A nanobody against a Pseudomonas DUF2441 protein, one change at a time

The binder covers a largely hydrophobic patch of a Pseudomonas DUF2441 domain-containing protein, formed by a helix and the proline-rich loop that follows it. Structures and outcomes here are all computed, not measured: every effect on binding is a call based on how a prediction model judged the interface.

Target sequence, which may be one domain of the protein: MAIDADIEILFEWVRRAKYPGKPSRFQSIFAVDSLEAADTFKREFHGVEASVYKVVSEDAFRADMRLLDPRMSPAVKSLFANLYWQGLPHPVDPPFWEWLVPCPVVIGDRVV

Starting nanobody: EVQLVESGGGLVQAGGSLRLSCVASGIDSDDIYLAWYRQPPGNERDWVATIILDYIFYADSVKGRFTVSRDNAKNTLYLQMNSLEPEDTATYYCWDRRSNIWGQGTLVTVSS

Folding the sequences together gives this model.
Amino acid sequence: MAIDADIEILFEWVRRAKYPGKPSRFQSIFAVDSLEAADTFKREFHGVEASVYKVVSEDAFRADMRLLDPRMSPAVKSLFANLYWQGLPHPVDPPFWEWLVPCPVVIGDRVV
Amino acid sequence: EVQLVESGGGLVQAGGSLRLSCVASGIDSDDIYLAWYRQPPGNERDWVATIILDYIFYADSVKGRFTVSRDNAKNTLYLQMNSLEPEDTATYYCWDRRSNIWGQGTLVTVSS
Repeated sequence: MAIDADIEILFEWVRRAKYPGKPSRFQSIFAVDSLEAADTFKREFHGVEASVYKVVSEDAFRADMRLLDPRMSPAVKSLFANLYWQGLPHPVDPPFWEWLVPCPVVIGDRVV
Repeated sequence: EVQLVESGGGLVQAGGSLRLSCVASGIDSDDIYLAWYRQPPGNERDWVATIILDYIFYADSVKGRFTVSRDNAKNTLYLQMNSLEPEDTATYYCWDRRSNIWGQGTLVTVSS
């Protein structure tokens, strides 16, 4: 499942307006904490055949990817953007935590 | 400092009603992000409902039977439970999703 471009733009505008110290999704790579999460990410958001690499960063920000929710009205999407940049979980679905790792970043060894 | 105290649990016959309270201190009324969870005996905690400001979300299993409300003057979140079933038997917890603070829980027992 690909993230809707207008949701991405809305989240970036909220970031710029209210959370300028947080890393931009447009200038970051996305990482997860485990191989199980990487597998889930591949199946739900990209593709099952993607390679997985190790990343080390001290500047990463953790946020709930479930908040990029296409089912919601524009008002709720705006609320969700605020939750996202505060590192808070989706109100209904179990969270799927991602790390925004601001570029430039050192990519480590392939693990899958 | 966030503190949450649940009350209102007890024994009730199937088909009955019960209202739970969660007295929340240390939470700004403009930043409400609270949830009700329940833990059936011997099982994991299940999500029941979430309130973010004036937006309320319910688990499918309780929609139409449970209602969340709040009284800002008393710093209190309510869970009105109607048409109770034995499967609703659990310890009910209030959770502040911003601070990750849980209350102590209040036991609800629904007898057939």

Residues are numbered sequentially along each chain, not by an antibody scheme. The target's helix carries Val76, Leu79, Phe80, Leu83 and Gln86, and its loop runs through Leu88, Pro89, His90, Pro91 and Val92. Each step makes substitutions in the binder and is compared with the template, the best design so far.

Binder Phe57, in CDR2, rests on target Pro91 and Val92. What impact does Phe57 to Met have on binding strength?

Prediction: Binding strength decreases, and the model finds no reliable pose. A flexible methionine probably covers this part of the loop less well than a flat ring.

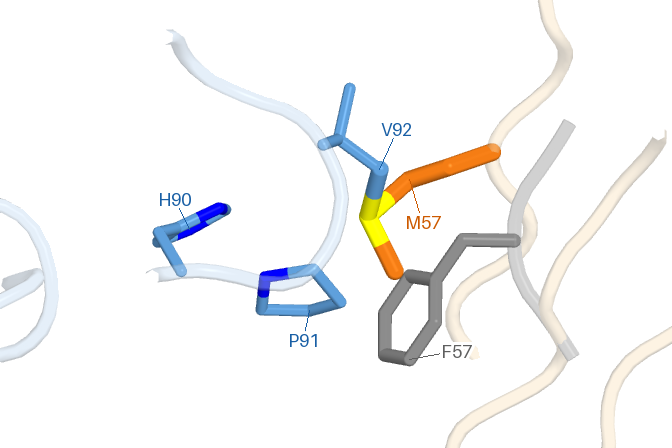
Phe57 to Met near target His90, Pro91 and Val92, with the old side chain gray, the new one orange and target residues blue. These views use one predicted model apiece and draw its polar contacts as dashes; the description keeps to bonds found in a majority of the models.

Binder Tyr55, also in CDR2, lies against Val76 and Leu79 of the target helix. What affinity change is expected for Tyr55 to Gln?

Prediction: A decrease, with the binder's placement left uncertain. A polar amide is likely a poor substitute for an aromatic face against these aliphatic side chains.

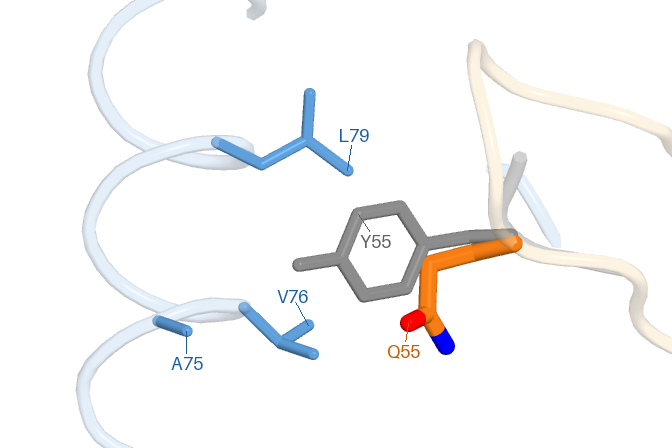
Tyr55 to Gln, laid onto the template's pose, near target Ala75, Val76 and Leu79.

Binder Ile52, in CDR2, bridges helix and loop by touching target Leu79 and Pro91. If we introduce Ile52 to Asn, should the binder improve?

Prediction: No, expect a decline. No convincing complex forms, perhaps because asparagine brings an amide into a greasy spot that offers it few hydrogen-bond partners.

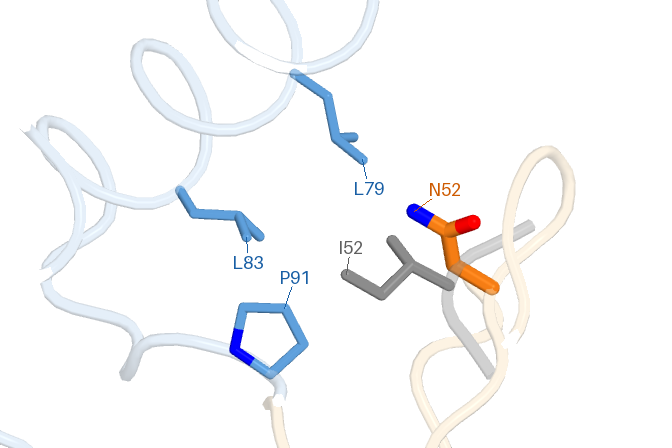
Ile52 to Asn, overlaid on the template's pose, near target Leu79, Leu83 and Pro91.

Binder Tyr33, in CDR1, contacts target Leu83, Leu88 and Pro91 and hydrogen-bonds to the backbone of Pro89. Can Tyr33 to Phe be regarded as beneficial?

Prediction: No, it is detrimental, and the pose becomes doubtful. Only the hydroxyl is removed, which suggests that its hydrogen bond helps hold the binder in place.

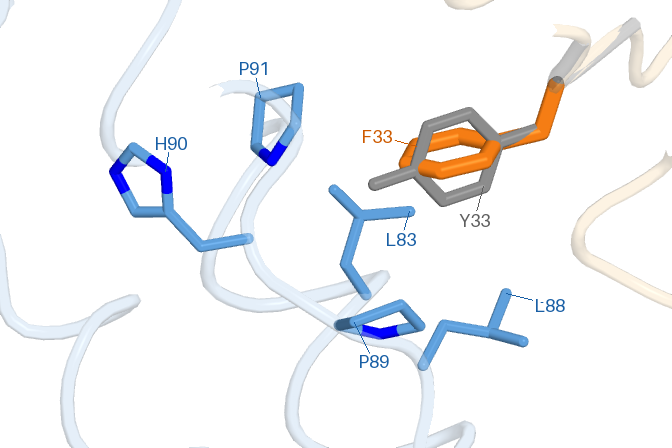
Tyr33 to Phe, placed in the template's pose, near target Leu83, Leu88, Pro89 and Pro91.

Binder Arg97, in CDR3, hydrogen-bonds to the backbone of target His90 and Pro91. Is the Arg97 to Pro version a better binder than the template?

Prediction: Yes, it is the better binder and becomes the template. Pro97 gives up those bonds and settles against target Pro89. Binder Tyr33 now touches Pro89 with its side chain too, and framework Trp47 gains a hydrogen bond to the Pro91 backbone. A compact, rigid residue may let the target loop fit more snugly.

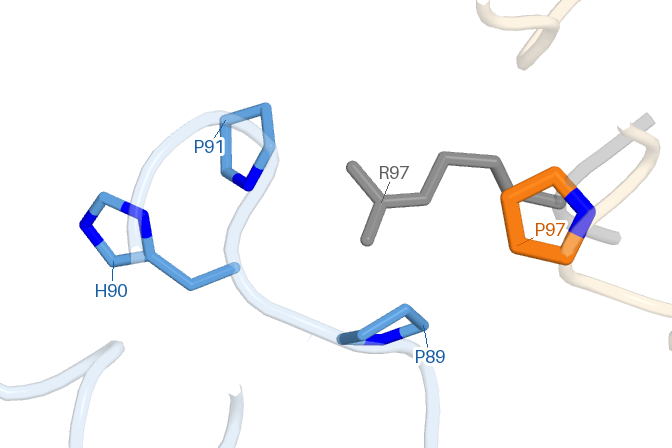
Arg97 to Pro beside target Pro89, His90 and Pro91.

Binder Tyr33 now contacts target Leu83, Leu88 and Pro89, keeping its backbone bond, while Ile52 meets Leu79, Leu83 and Pro91. How do Tyr33 to Ser and Ile52 to Met together affect binding strength?

Prediction: Binding strength falls sharply, with no dependable pose. Losing the tyrosine ring is a plausible cause, but the two substitutions cannot be judged separately.

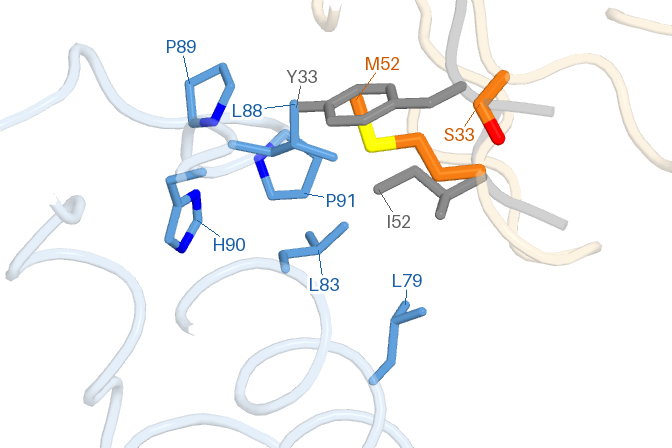
Tyr33 to Ser and Ile52 to Met, laid onto the template's pose, near target Leu79, Leu83, Leu88 and Pro91.

Binder Asn100, in CDR3, makes no lasting contact with the target. What affinity change is expected for Asn100 to Gly?

Prediction: None to speak of, so the template stays. Glycine also remains out of contact, consistent with a position outside the interface.

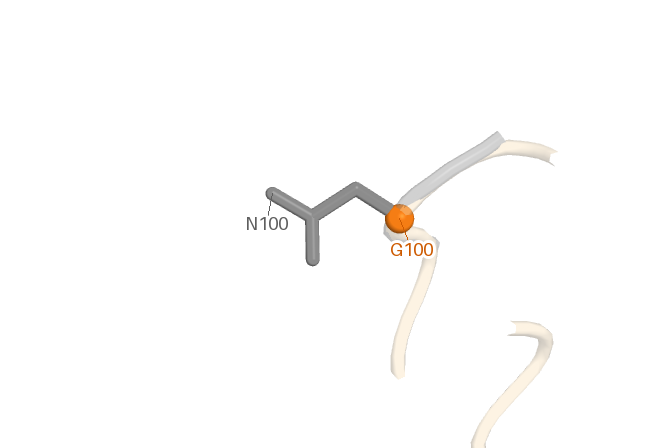
Asn100 to Gly, with no target residue near enough to be drawn.

Binder Arg98, in CDR3, lies along target Leu88. Should we expect Arg98 to Tyr to improve the binder?

Prediction: No, expect a steep decline and no settled pose. Tyrosine can pack on leucine too, so that contact alone does not explain the loss. Arginine's flexibility and polar tip may suit this edge, where it bonds to target Gln86 in the starting design.

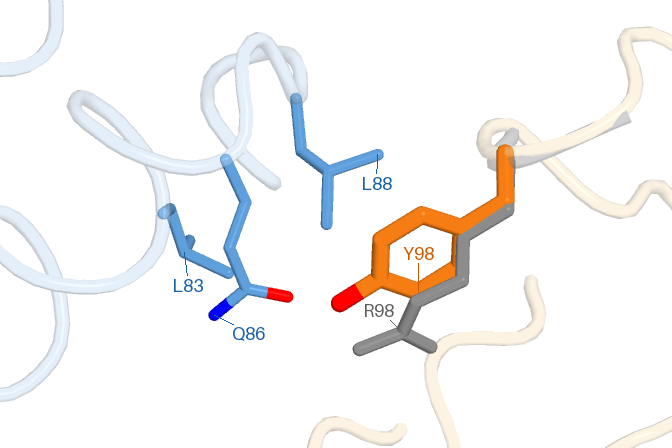
Arg98 to Tyr, overlaid on the template's pose, near target Leu83, Gln86 and Leu88.

Binder Ile52 sits among target Leu79, Leu83 and Pro91. With Pro97 in place, is Ile52 to Asn beneficial for engaging the target?

Prediction: No, it is strongly detrimental. The model again cannot place the binder with confidence, so the mismatch between amide and hydrocarbon appears to persist in this template.

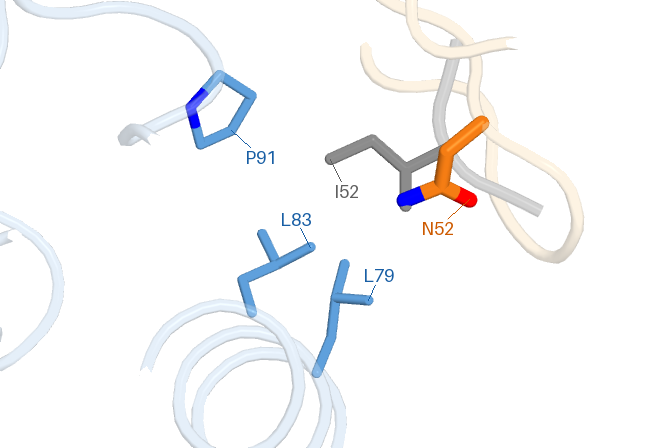
Ile52 to Asn near target Leu79, Leu83 and Pro91.

At the same position, facing the same target residues, does Ile52 to Lys give a better binder than the template?

Prediction: No, it gives a far poorer one, without a trustworthy pose. Lysine has a hydrocarbon stem, but burying its charge among leucines is probably costly.

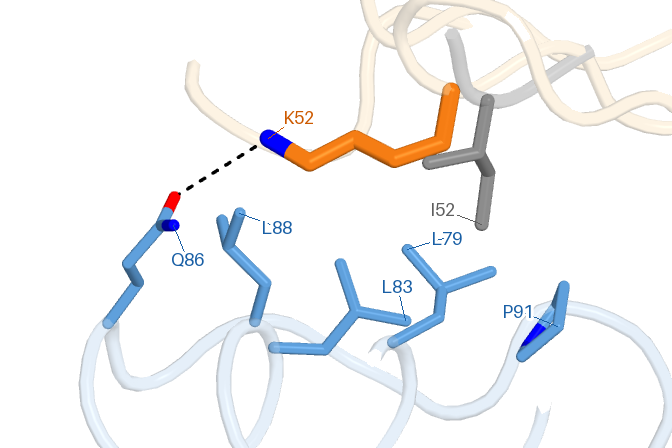
Ile52 to Lys near target Leu79, Leu83, Leu88 and Pro91.

Binder Thr50, in CDR2, touches target Pro91 and hydrogen-bonds to its backbone. What impact does Thr50 to Arg have on binding strength?

Prediction: Binding strength drops greatly, and no clear binding mode remains. So close to the loop, there is probably room only for a short side chain.

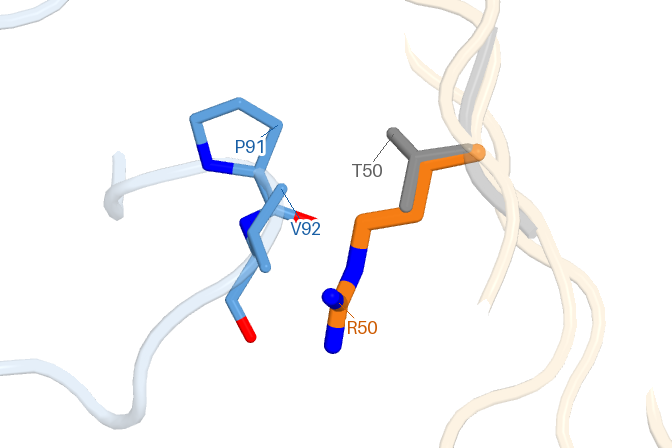
Thr50 to Arg, placed in the template's pose, near target Pro91 and Val92.

Binder Pro97 rests on target Pro89. What affinity change is expected for Pro97 to Tyr?

Prediction: A decrease, so proline stays. Tyr97 contacts target Leu88 and Pro89 and bonds to the Pro89 backbone, while binder Tyr55 reaches Ala75 and Phe57 reaches Leu79. However, binder Tyr33 loses both its packing and its hydrogen bond with Pro89, and Trp47 loses its bond to Pro91. The new tyrosine seems to compete with Tyr33, displacing interactions worth more than those it adds.

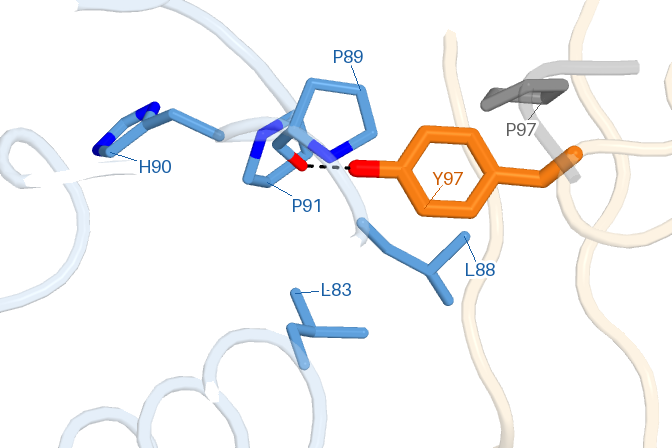
Pro97 to Tyr near target Leu88, Pro89, His90 and Pro91.

Binder Leu53, in CDR2, only grazes target Leu79. If we introduce Leu53 to Ile, should the binder improve?

Prediction: No, expect no meaningful change, and leucine is kept. Isoleucine brushes Leu79 just as lightly, so moving the branch point probably matters little here.

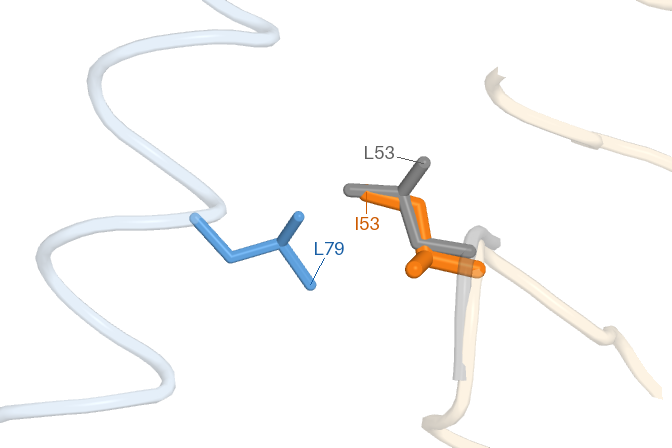
Leu53 to Ile beside target Leu79.

Binder Ile52 still contacts target Leu79, Leu83 and Pro91. Can Ile52 to Leu be regarded as beneficial?

Prediction: Yes, it is beneficial and is carried forward. Leu52 keeps Leu83 and reaches target Phe80, letting go of Leu79 and Pro91, while binder Tyr33 stops packing against Pro89. Leucine is similarly hydrophobic but branches farther from the backbone, which may fit the helix surface better.

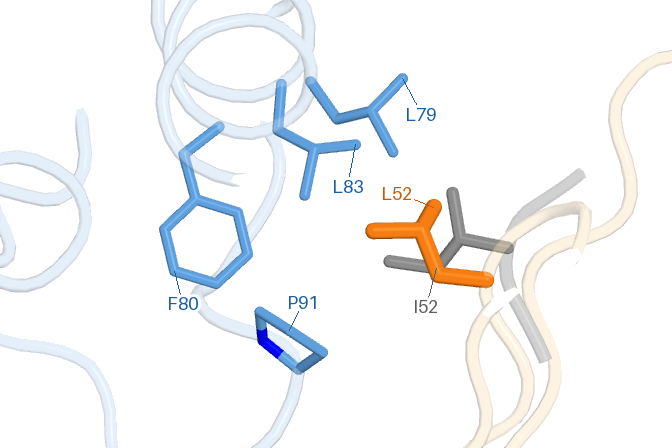
Ile52 to Leu among target Leu79, Phe80, Leu83 and Pro91.

In this template, binder Tyr33 contacts target Leu83, Leu88 and Pro91 and bonds to the backbone of Pro89 and His90. Is the Tyr33 to Met version a better binder?

Prediction: No, it is much poorer, and its position on the target is unresolved. Methionine is hydrophobic but lacks both the ring and the hydroxyl that appear to anchor the loop.

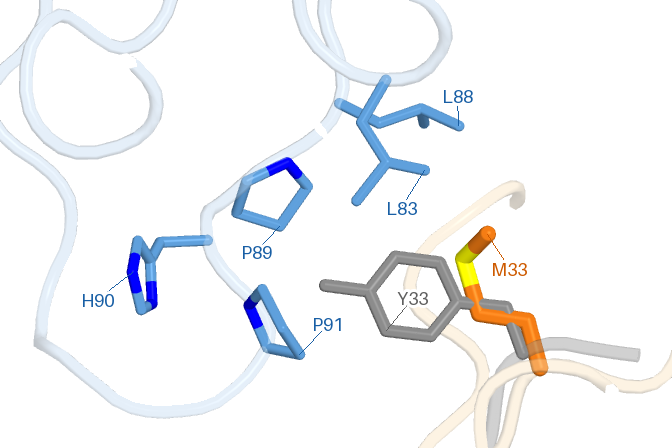
Tyr33 to Met, laid onto the template's pose, near target Leu83, Leu88, Pro89, His90 and Pro91.

Binder Thr50 touches and hydrogen-bonds to target Pro91, and Phe57 covers Pro91 and Val92. How do Thr50 to Ser and Phe57 to Trp together affect binding strength?

Prediction: Binding strength increases, and both enter the template. Ser50 preserves threonine's interactions. Trp57 stays on Pro91 and Val92 while extending to target Val76 and Phe80, and binder Leu52 regains Leu79. The larger ring may help by spanning loop and helix, with serine perhaps making room, but neither substitution is tested alone.

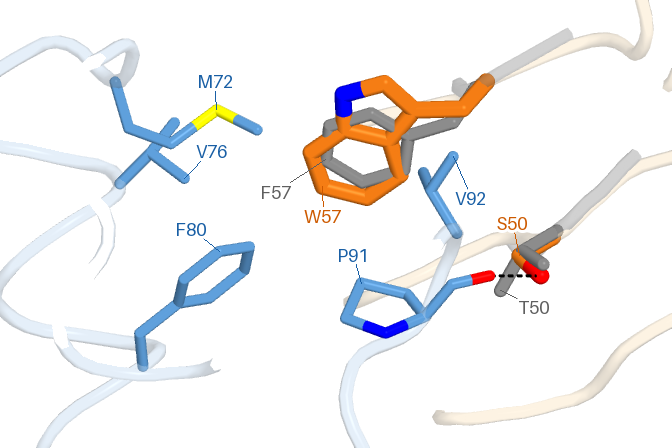
Thr50 to Ser and Phe57 to Trp near target Val76, Phe80, Pro91 and Val92.

Binder Leu52 now nestles against target Leu79, Phe80 and Leu83. What affinity change is expected for Leu52 to Arg?

Prediction: A large decrease, with no credible pose. As with lysine, a charged group probably cannot be accommodated on this nonpolar face.

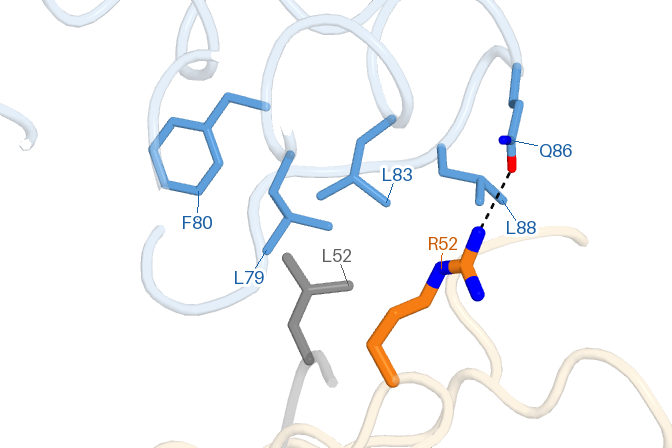
Leu52 to Arg near target Leu79, Phe80 and Leu83.

Binder Tyr33 holds target Leu83, Leu88 and Pro91 and the loop backbone, while Leu52 lies on the helix. Should Tyr33 to His with Leu52 to Arg improve the binder?

Prediction: No, expect a severe decline and an uncertain pose. Arg52 alone already causes a large predicted loss, so this says little about histidine except that it offers no rescue.

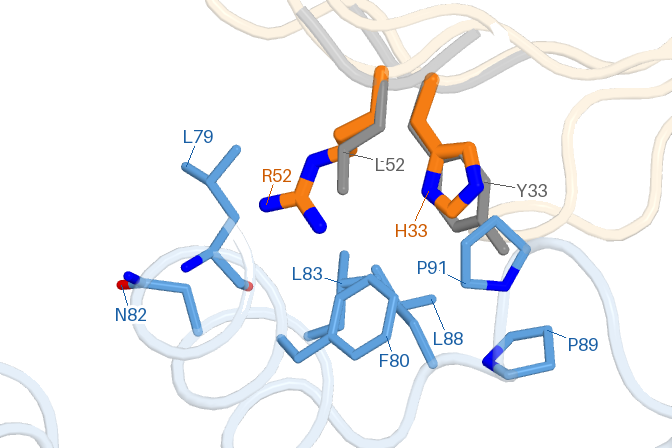
Tyr33 to His and Leu52 to Arg, overlaid on the template's pose, near target Leu79, Phe80, Leu83, Leu88 and Pro89.

The best design carries Thr50 to Ser, Ile52 to Leu, Phe57 to Trp and Arg97 to Pro. It is predicted to bind far better than the start, though the modelled interface is only moderately certain.

Final nanobody: EVQLVESGGGLVQAGGSLRLSCVASGIDSDDIYLAWYRQPPGNERDWVASILLDYIWYADSVKGRFTVSRDNAKNTLYLQMNSLEPEDTATYYCWDPRSNIWGQGTLVTVSS

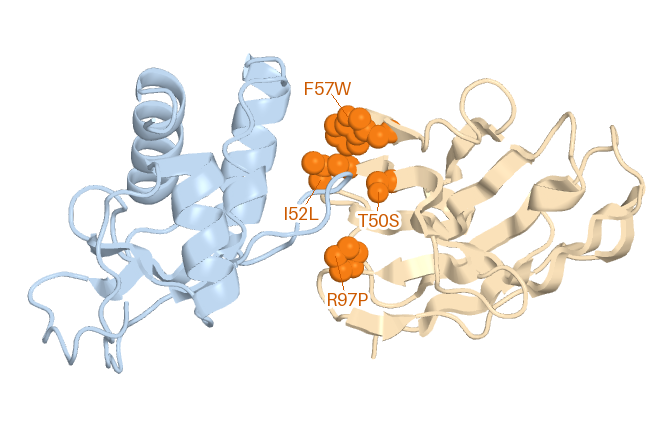
The whole final complex, with the target pale blue, the binder pale orange and side chains that differ from the start as orange spheres.

What does this target want from a binder? On its helix, the predictions favor hydrophobic cover: binder Leu52 against Leu79, Phe80 and Leu83, an aromatic Tyr55 over Val76 and Leu79, and a broad ring at 57 reaching across to the loop, with Trp favored in combination with Ser50.

On the target's loop, they favor packing combined with hydrogen bonds to the backbone. Binder Tyr33 supplies both ring and hydroxyl, while Trp47 and a small hydroxyl side chain at 50 bond to Pro91. A compact Pro97 joins binder Trp95 against Pro89, and Arg98 meets Leu88 and Gln86. Binder positions 53 and 100 tolerate the substitutions tried.

The predictions argue against polar or charged residues at binder position 52, giving up the rings at 55 or 57, replacing Tyr33, a long charged residue at 50, and tyrosine at 97 or 98. They favor new contacts that leave Tyr33's hold on the loop backbone intact.